# Charge and shape at an antibody interface with the toxin RelE

A protein surface that mixes hydrophobic side chains with charges of both signs poses a difficult problem: a partner must cover the nonpolar parts while compensating the charged groups that it strips of water. This site on the addiction module toxin RelE, from the Parcubacteria group, placed arginines and aspartates along one helix, beside another helix and an exposed strand. The binder was an antibody Fv. Every structure and binding effect described here came from a computer model's assessment of the interface, and none was measured.

Target sequence: MGAWEIEFSPKAEYELSKLDPATRRRIIDKLDWFLDNFEFVNHESLKGEYGEFCKFRVGKMRIFYRIDYVINKIKIEYLDPRDKAYR

Starting Fv: VH: QVQLQESGPGLVKPSQTLSLTCSFSGFSSTISIYEIGWIRQPSGKGLEWLAHIFSNGTAYYNPSLKSRLTISKDTSKNQVSLKITSVTAADTAVYFCARFSLSREYKESWGQGTLVTVSS VL: DIQMTQSTSSLSASVGDRVTITCRASQSVDEFANWYQQKPGKAVKLLIYWADNLESGVPSRFSGSGSGTDYTLTISSLQQEDFATYFCQQEYSEPLTFGQGTKLEIK

Here is the predicted structure of the unmutated complex.
Amino acid sequence: MGAWEIEFSPKAEYELSKLDPATRRRIIDKLDWFLDNFEFVNHESLKGEYGEFCKFRVGKMRIFYRIDYVINKIKIEYLDPRDKAYR
Amino acid sequence: QVQLQESGPGLVKPSQTLSLTCSFSGFSSTISIYEIGWIRQPSGKGLEWLAHIFSNGTAYYNPSLKSRLTISKDTSKNQVSLKITSVTAADTAVYFCARFSLSREYKESWGQGTLVTVSS
Amino acid sequence: DIQMTQSTSSLSASVGDRVTITCRASQSVDEFANWYQQKPGKAVKLLIYWADNLESGVPSRFSGSGSGTDYTLTISSLQQEDFATYFCQQEYSEPLTFGQGTKLEIK
Repeated sequence: MGAWEIEFSPKAEYELSKLDPATRRRIIDKLDWFLDNFEFVNHESLKGEYGEFCKFRVGKMRIFYRIDYVINKIKIEYLDPRDKAYR
Repeated sequence: QVQLQESGPGLVKPSQTLSLTCSFSGFSSTISIYEIGWIRQPSGKGLEWLAHIFSNGTAYYNPSLKSRLTISKDTSKNQVSLKITSVTAADTAVYFCARFSLSREYKESWGQGTLVTVSS
Repeated sequence: DIQMTQSTSSLSASVGDRVTITCRASQSVDEFANWYQQKPGKAVKLLIYWADNLESGVPSRFSGSGSGTDYTLTISSLQQEDFATYFCQQEYSEPLTFGQGTKLEIK
């Protein structure tokens, strides 16, 4: 669908680059699926330090993102292997 | 279309530093990150992974050569460079760069390779 | 480091044959094993990723299988253009490592 793009924050890119190759590849492959199906996914909102985030899961990894509908960008803000308290 | 091309010196004398450049183009991606690596193949032998670098500059090296390797990127020129210090005849090989696939939309792509011979 | 071992270095077959190439990892790679094709004078080409996923543009006669330490590439009906050297490779952990290769030759 459309011209949606994924952008990684510096924190998220660093976290991704420190994962083992297998886990990194698995996350990116799921993100590709997510991008292709973006408009059909029910985006689960939650509150975070810098406003409202959305999340989804890849195995045990949670991926926290924001959606910019003006420029059709999904910004991946950080990755978390376990639940954290919302702040 | 994704294209990668290796550039190297052809001939290097022992003890010198081997410098290689991977020029890439056609990275049309809906995902902003990439991973480019270097692999070598001595004549008639198998493939050996040397290093790879992410779009953010984070790099990993084959520990068997780590002290001699430096990988770096120049985003303004769409280039990734590899340096191997203190070369010997054992470093004679065809050197490939490759973009490892991070998405089904983009195939993993390898350059054609460049031969580097270490000889007096 | 994880070693990838292809016990067969050379295999002869005829066009139309079903060919199987095997690869064993020194420890489990959790299905993060890939298969590559290399022809003389050509770029190395990824065929199969993550044990059994066919790379885009690769003919469906190629398939992969395996888990844990044991992985297999199968060509269901060999074509003239399939004579090449085949490498397995693991991407479970760095350093990334390749098998020694299996050269598939015309019988």

HC and LC denote the antibody's heavy and light chains, which are numbered sequentially rather than by an antibody scheme. Each mutant was made from the running best, initially the starting Fv, and compared with it.

## 1. HC glutamate 105 to lysine

The predicted effect of changing HC glutamate 105 to lysine was positive, and this mutant became the running best. In CDR-H3, the glutamate had sat close to the like charge of target Asp32, whereas the lysine formed a salt bridge with target Asp36. Exchanging repulsion for attraction probably outweighed the losses elsewhere, which included the bridge from HC Glu35 to target Arg24.

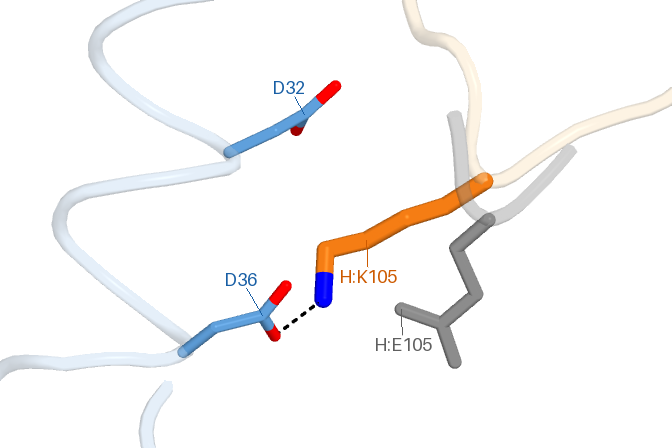
HC glutamate 105 to lysine is shown with the old side chain gray, the new one orange, and target Asp32 and Asp36 blue. Each close-up shows one of several predicted models, with close polar atoms joined by dashes; some don't hold up in repeat predictions, and the text doesn't count them.

## 2. LC glutamate 91 to aspartate

Shortening LC glutamate 91 to aspartate left predicted binding about the same, so glutamate stayed. Either acid at this CDR-L3 position lay against target Arg25 and formed a salt bridge with it. The pairing evidently tolerated the loss of one methylene group.

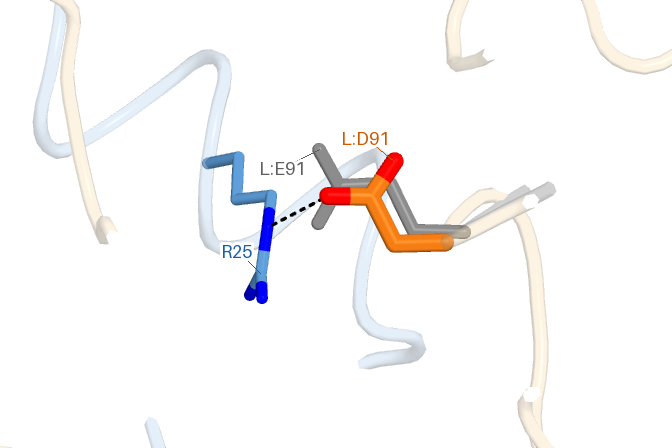
LC glutamate 91 to aspartate is shown beside target Arg25.

## 3. HC phenylalanine 54 to serine and LC glutamate 94 to methionine

The mutant combining HC phenylalanine 54 to serine with LC glutamate 94 to methionine was expected to be a much weaker binder. HC Phe54 in CDR-H2 had covered target Ser17 and Arg24, while LC Glu94 in CDR-L3 had rested on target Pro21 and paired with Arg87. The mutant could not be placed reliably on the target. Losing the ring, the charge or both may have been responsible.

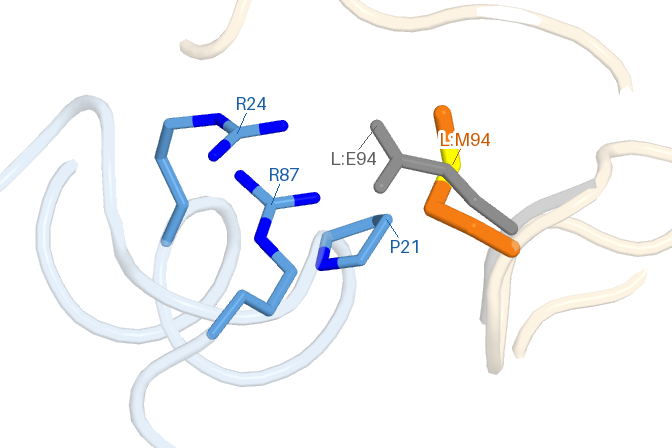
LC glutamate 94 to methionine is overlaid on the earlier design's pose, with target Pro21, Arg24 and Arg87.

## 4. LC tyrosine 92 to methionine

Changing LC tyrosine 92 to methionine was neutral in the prediction and was not carried forward. The CDR-L3 tyrosine had leaned on target Ala22, and methionine only grazed Pro21 and Ala22. The ring's contact therefore seemed to contribute little.

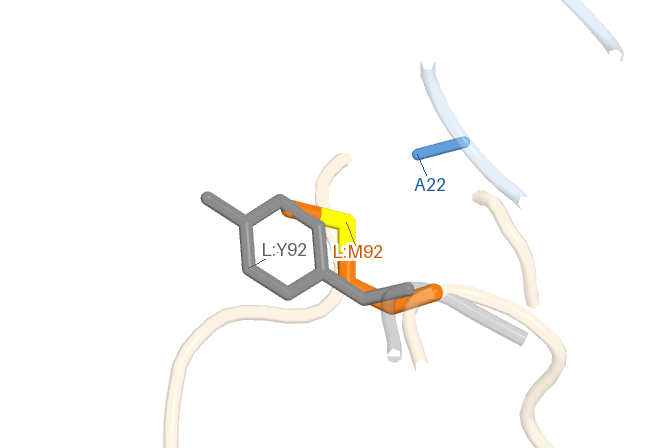
LC tyrosine 92 to methionine is shown beside target Ala22.

## 5. HC isoleucine 33 to leucine and HC arginine 104 to leucine

Together, HC isoleucine 33 to leucine and HC arginine 104 to leucine had a negative predicted effect. In CDR-H1, HC Leu33 still touched target Glu13 but traded Phe8 for Leu16. In CDR-H3, HC Leu104 kept a backbone hydrogen bond to target Asp32 but lost the salt bridge to Asp29. HC Ser55 and Asn56 also lost their hydrogen bonds to target Glu13. The missing polar contacts offered a plausible cause, although the two replacements could not be separated.

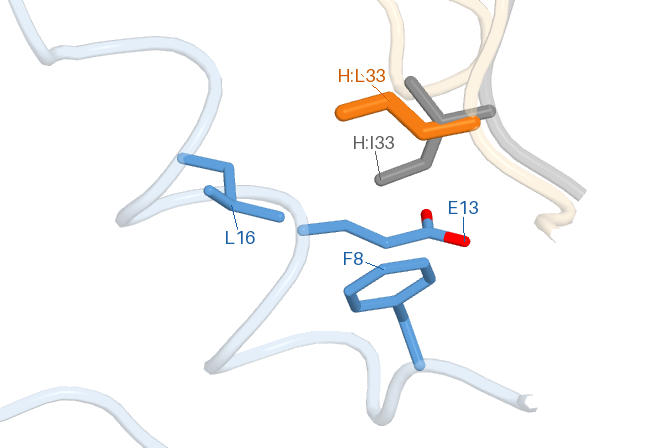
HC isoleucine 33 to leucine is shown among target Phe8, Glu13 and Leu16.

## 6. HC serine 32 to valine

With HC serine 32 changed to valine, the Fv was expected to bind about as well as before, and serine was retained. In the running best, this CDR-H1 residue only brushed target Phe8. Valine made similarly faint contact with target Ile6, Phe8 and Glu13, suggesting room for a small branched side chain but no reward for it.

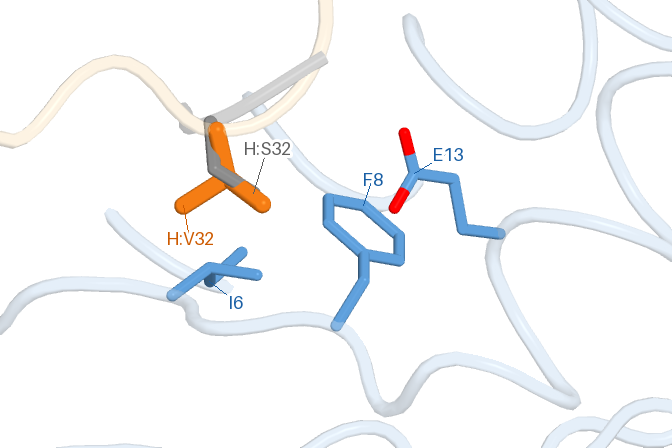
HC serine 32 to valine is shown with target Ile6, Phe8 and Glu13.

## 7. LC glutamate 94 to glutamine

The predicted effect of LC glutamate 94 to glutamine was negative. The amide preserved the contact with target Pro21 but not the salt bridge to Arg87, and HC Tyr60 lost its hold on the same arginine. Because glutamine is nearly the same size as glutamate, the result pointed to charge as the useful property.

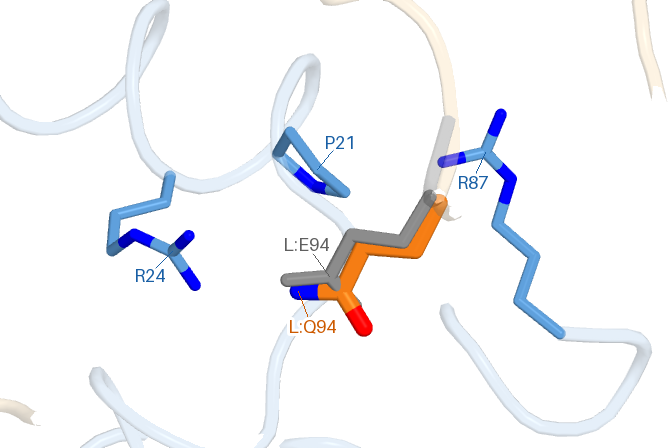
LC glutamate 94 to glutamine is shown with target Pro21, Arg24 and Arg87.

## 8. HC isoleucine 33 to valine and HC arginine 104 to lysine

Pairing HC isoleucine 33 to valine with HC arginine 104 to lysine gave a mutant expected to be a stronger binder, and it became the running best. HC Val33 kept target Phe8 and Glu13 as neighbours and added Leu16. HC Lys104 preserved the salt bridge to target Asp29 and the backbone hydrogen bond to Asp32, and also settled against Asp29.

Elsewhere, HC Ile31 met target Ile6, HC Ser32 hydrogen-bonded to the backbone of target Phe8, and HC Glu35 regained target Arg24. Links from HC Asn56 to target Ser17 and from HC Tyr60 to target Arg87 disappeared. Smaller side chains may have let the loops seat better, but neither replacement could be credited alone.

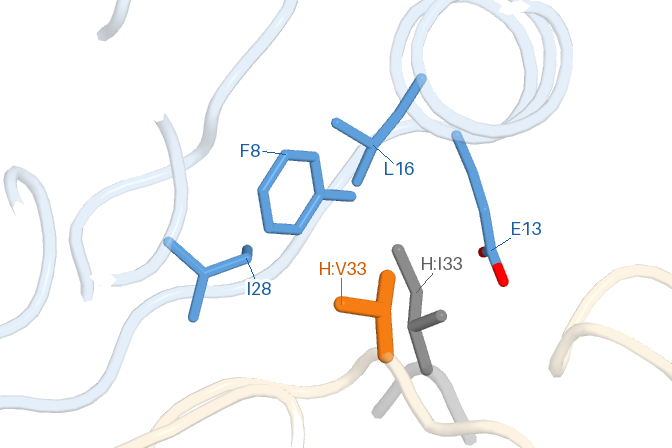
HC isoleucine 33 to valine is shown among target Phe8, Glu13, Leu16 and Ile28.

## 9. HC valine 33 to tyrosine

Enlarging HC valine 33 to tyrosine had a strongly negative predicted effect. Tyrosine touched target Ile28 as well as Phe8, Glu13 and Leu16. However, HC Phe54 parted from target Glu13 and Leu16, and HC Tyr60 lost its hydrogen bond to target Arg24. The bulky ring probably made room for itself at the expense of CDR-H2.

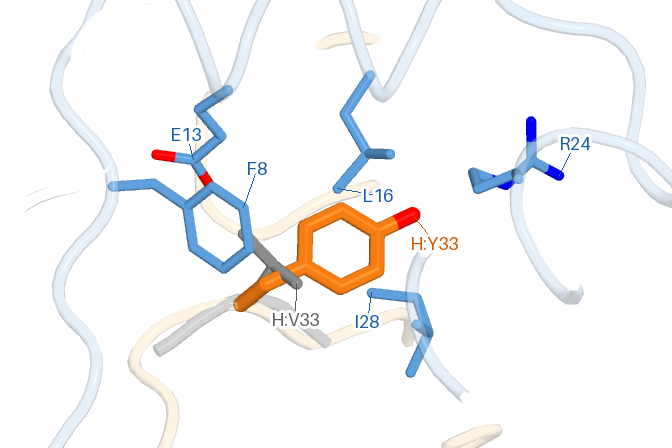
HC valine 33 to tyrosine is shown with target Phe8, Glu13, Leu16, Arg24 and Ile28.

## 10. LC glutamate 94 to isoleucine

A weaker binder was expected when LC glutamate 94 was changed to isoleucine. Contact with target Pro21 survived, but the salt bridge, made with Arg24 in this running best, did not. HC Glu35 and Leu102 also lost contacts with target Arg25. As with glutamine, covering the proline seemed insufficient without a negative charge.

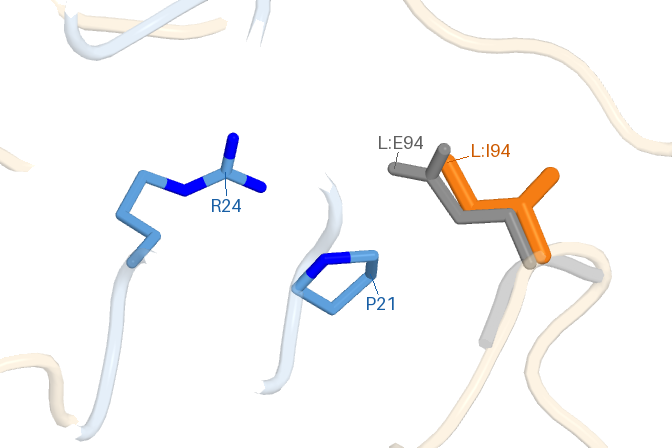
LC glutamate 94 to isoleucine is shown beside target Pro21 and Arg24.

## 11. HC asparagine 56 to aspartate

For HC asparagine 56 to aspartate, the predicted effect was sharply negative. The CDR-H2 asparagine had lain against target Glu13 and made a backbone hydrogen bond to it. No dependable arrangement of the mutant complex emerged, so its contacts were unknown. Repulsion between neighbouring carboxylates was a likely explanation, since the side chain's shape hardly changed.

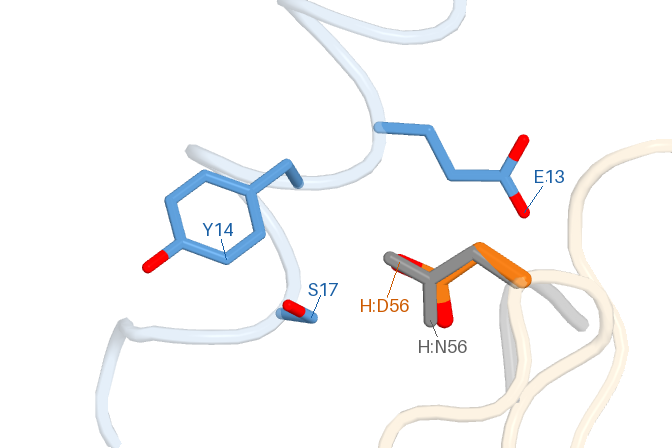
HC asparagine 56 to aspartate is overlaid on the earlier design's pose, with target Glu13, Tyr14 and Ser17.

## 12. HC phenylalanine 100 to arginine and LC aspartate 30 to alanine

The mutant carrying HC phenylalanine 100 to arginine and LC aspartate 30 to alanine was expected to be a weaker binder. The CDR-H3 phenylalanine had only skimmed target Arg25, and arginine brought a like charge close to it. In CDR-L1, alanine gave up the salt bridge to target Arg26. Contacts to target Arg87 returned, but HC Glu35 lost its bridge to target Arg25. Either replacement could have spoiled the charge match with this basic patch.

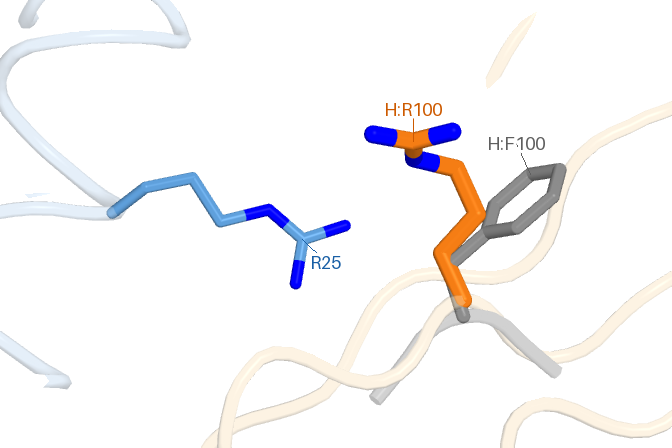
HC phenylalanine 100 to arginine is shown beside target Arg25.

## 13. HC isoleucine 31 to glutamate and HC leucine 102 to histidine

A large negative effect was predicted for HC isoleucine 31 to glutamate combined with HC leucine 102 to histidine. HC Ile31 in CDR-H1 had nestled against target Ile6 and Leu31, and HC Leu102 in CDR-H3 against target Arg25 and Ile28. The model found no trustworthy binding geometry for the mutant. Burying polar groups on this largely hydrophobic surface was presumably costly, though each replacement's share was unresolved.

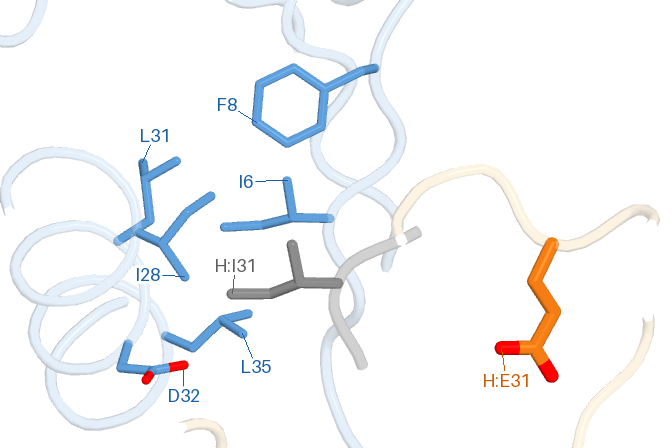
HC isoleucine 31 to glutamate is overlaid on the earlier design's pose, with target Ile6, Phe8, Ile28, Leu31, Asp32 and Leu35.

## 14. HC serine 32 to tryptophan and LC tyrosine 92 to aspartate

Changing HC serine 32 to tryptophan and LC tyrosine 92 to aspartate was expected to give a far weaker binder. Tryptophan spread across target Ile6, Phe8, Ile28, Leu31 and Asp32, but the serine's hydrogen bonds to the backbone of Ile6 and Phe8 vanished. LC Asp92 made only glancing contact with target Asp20, Pro21 and Ala22, where tyrosine had rested on Ala22. Disrupted pairing with the strand may have caused the decline, although an acid near target Asp20 could also have contributed.

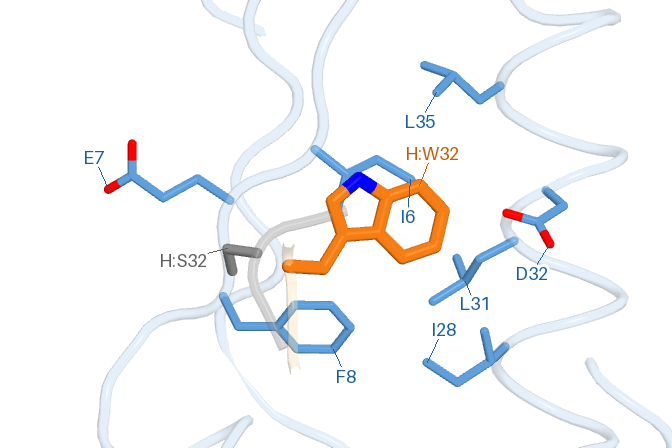
HC serine 32 to tryptophan is shown with target Ile6, Glu7, Phe8, Ile28, Leu31, Asp32 and Leu35.

## 15. HC serine 28 to threonine

The replacement of HC serine 28 to threonine had a positive predicted effect and was kept. Neither residue at this CDR-H1 position made persistent contact with the target, so the contacts did not explain the gain.

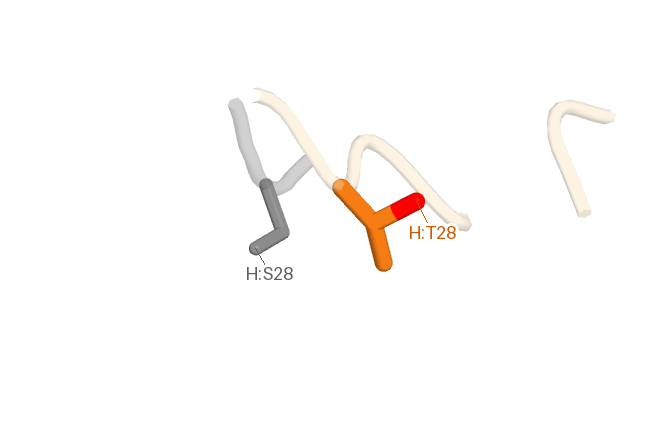
HC serine 28 to threonine is shown with no target residue near enough to draw.

## What the predictions favored

The best design overall was mutant 15, which differed from the start by HC Thr28, Val33, Lys104 and Lys105. It was expected to be a much stronger binder than the starting Fv, although confidence in its modelled interface was moderate.

Final Fv: VH: QVQLQESGPGLVKPSQTLSLTCSFSGFTSTISVYEIGWIRQPSGKGLEWLAHIFSNGTAYYNPSLKSRLTISKDTSKNQVSLKITSVTAADTAVYFCARFSLSKKYKESWGQGTLVTVSS VL: DIQMTQSTSSLSASVGDRVTITCRASQSVDEFANWYQQKPGKAVKLLIYWADNLESGVPSRFSGSGSGTDYTLTISSLQQEDFATYFCQQEYSEPLTFGQGTKLEIK

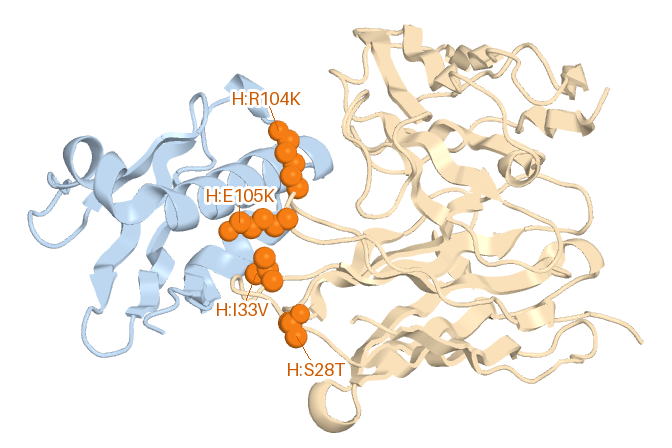
The final complex is shown with the target pale blue, the binder pale orange, and side chains that differ from the start as orange spheres.

The predictions favored a binder that complemented the charges along the target helix. At the basic end, HC Glu35 and LC Asp30, Glu91 and Glu94 met target Arg24, Arg25 and Arg26, with aspartate serving about equally well at LC 91. At the acidic end, HC Lys104 and Lys105 paired with target Asp29 and Asp36.

On the hydrophobic surface, the preferred design used aliphatic side chains at HC 31, 33 and 102, with HC Phe54 alongside. HC Thr30 and a small residue at HC 32 paired with the backbone of target Ile6, while neutral polar residues at HC 55 and 56 engaged target Glu13. Threonine was preferred to serine at HC 28, outside the contact surface.

The predictions argued against an acid at HC 56 or 105, a neutral residue at LC 94 and a large ring at HC 33. Less certainly, since the evidence came from double mutants, they also disfavored bulk at HC 32, polar groups at HC 31 and 102, and a cation at HC 100. Matched charges and a compact fit appeared to count for more than touching additional target residues.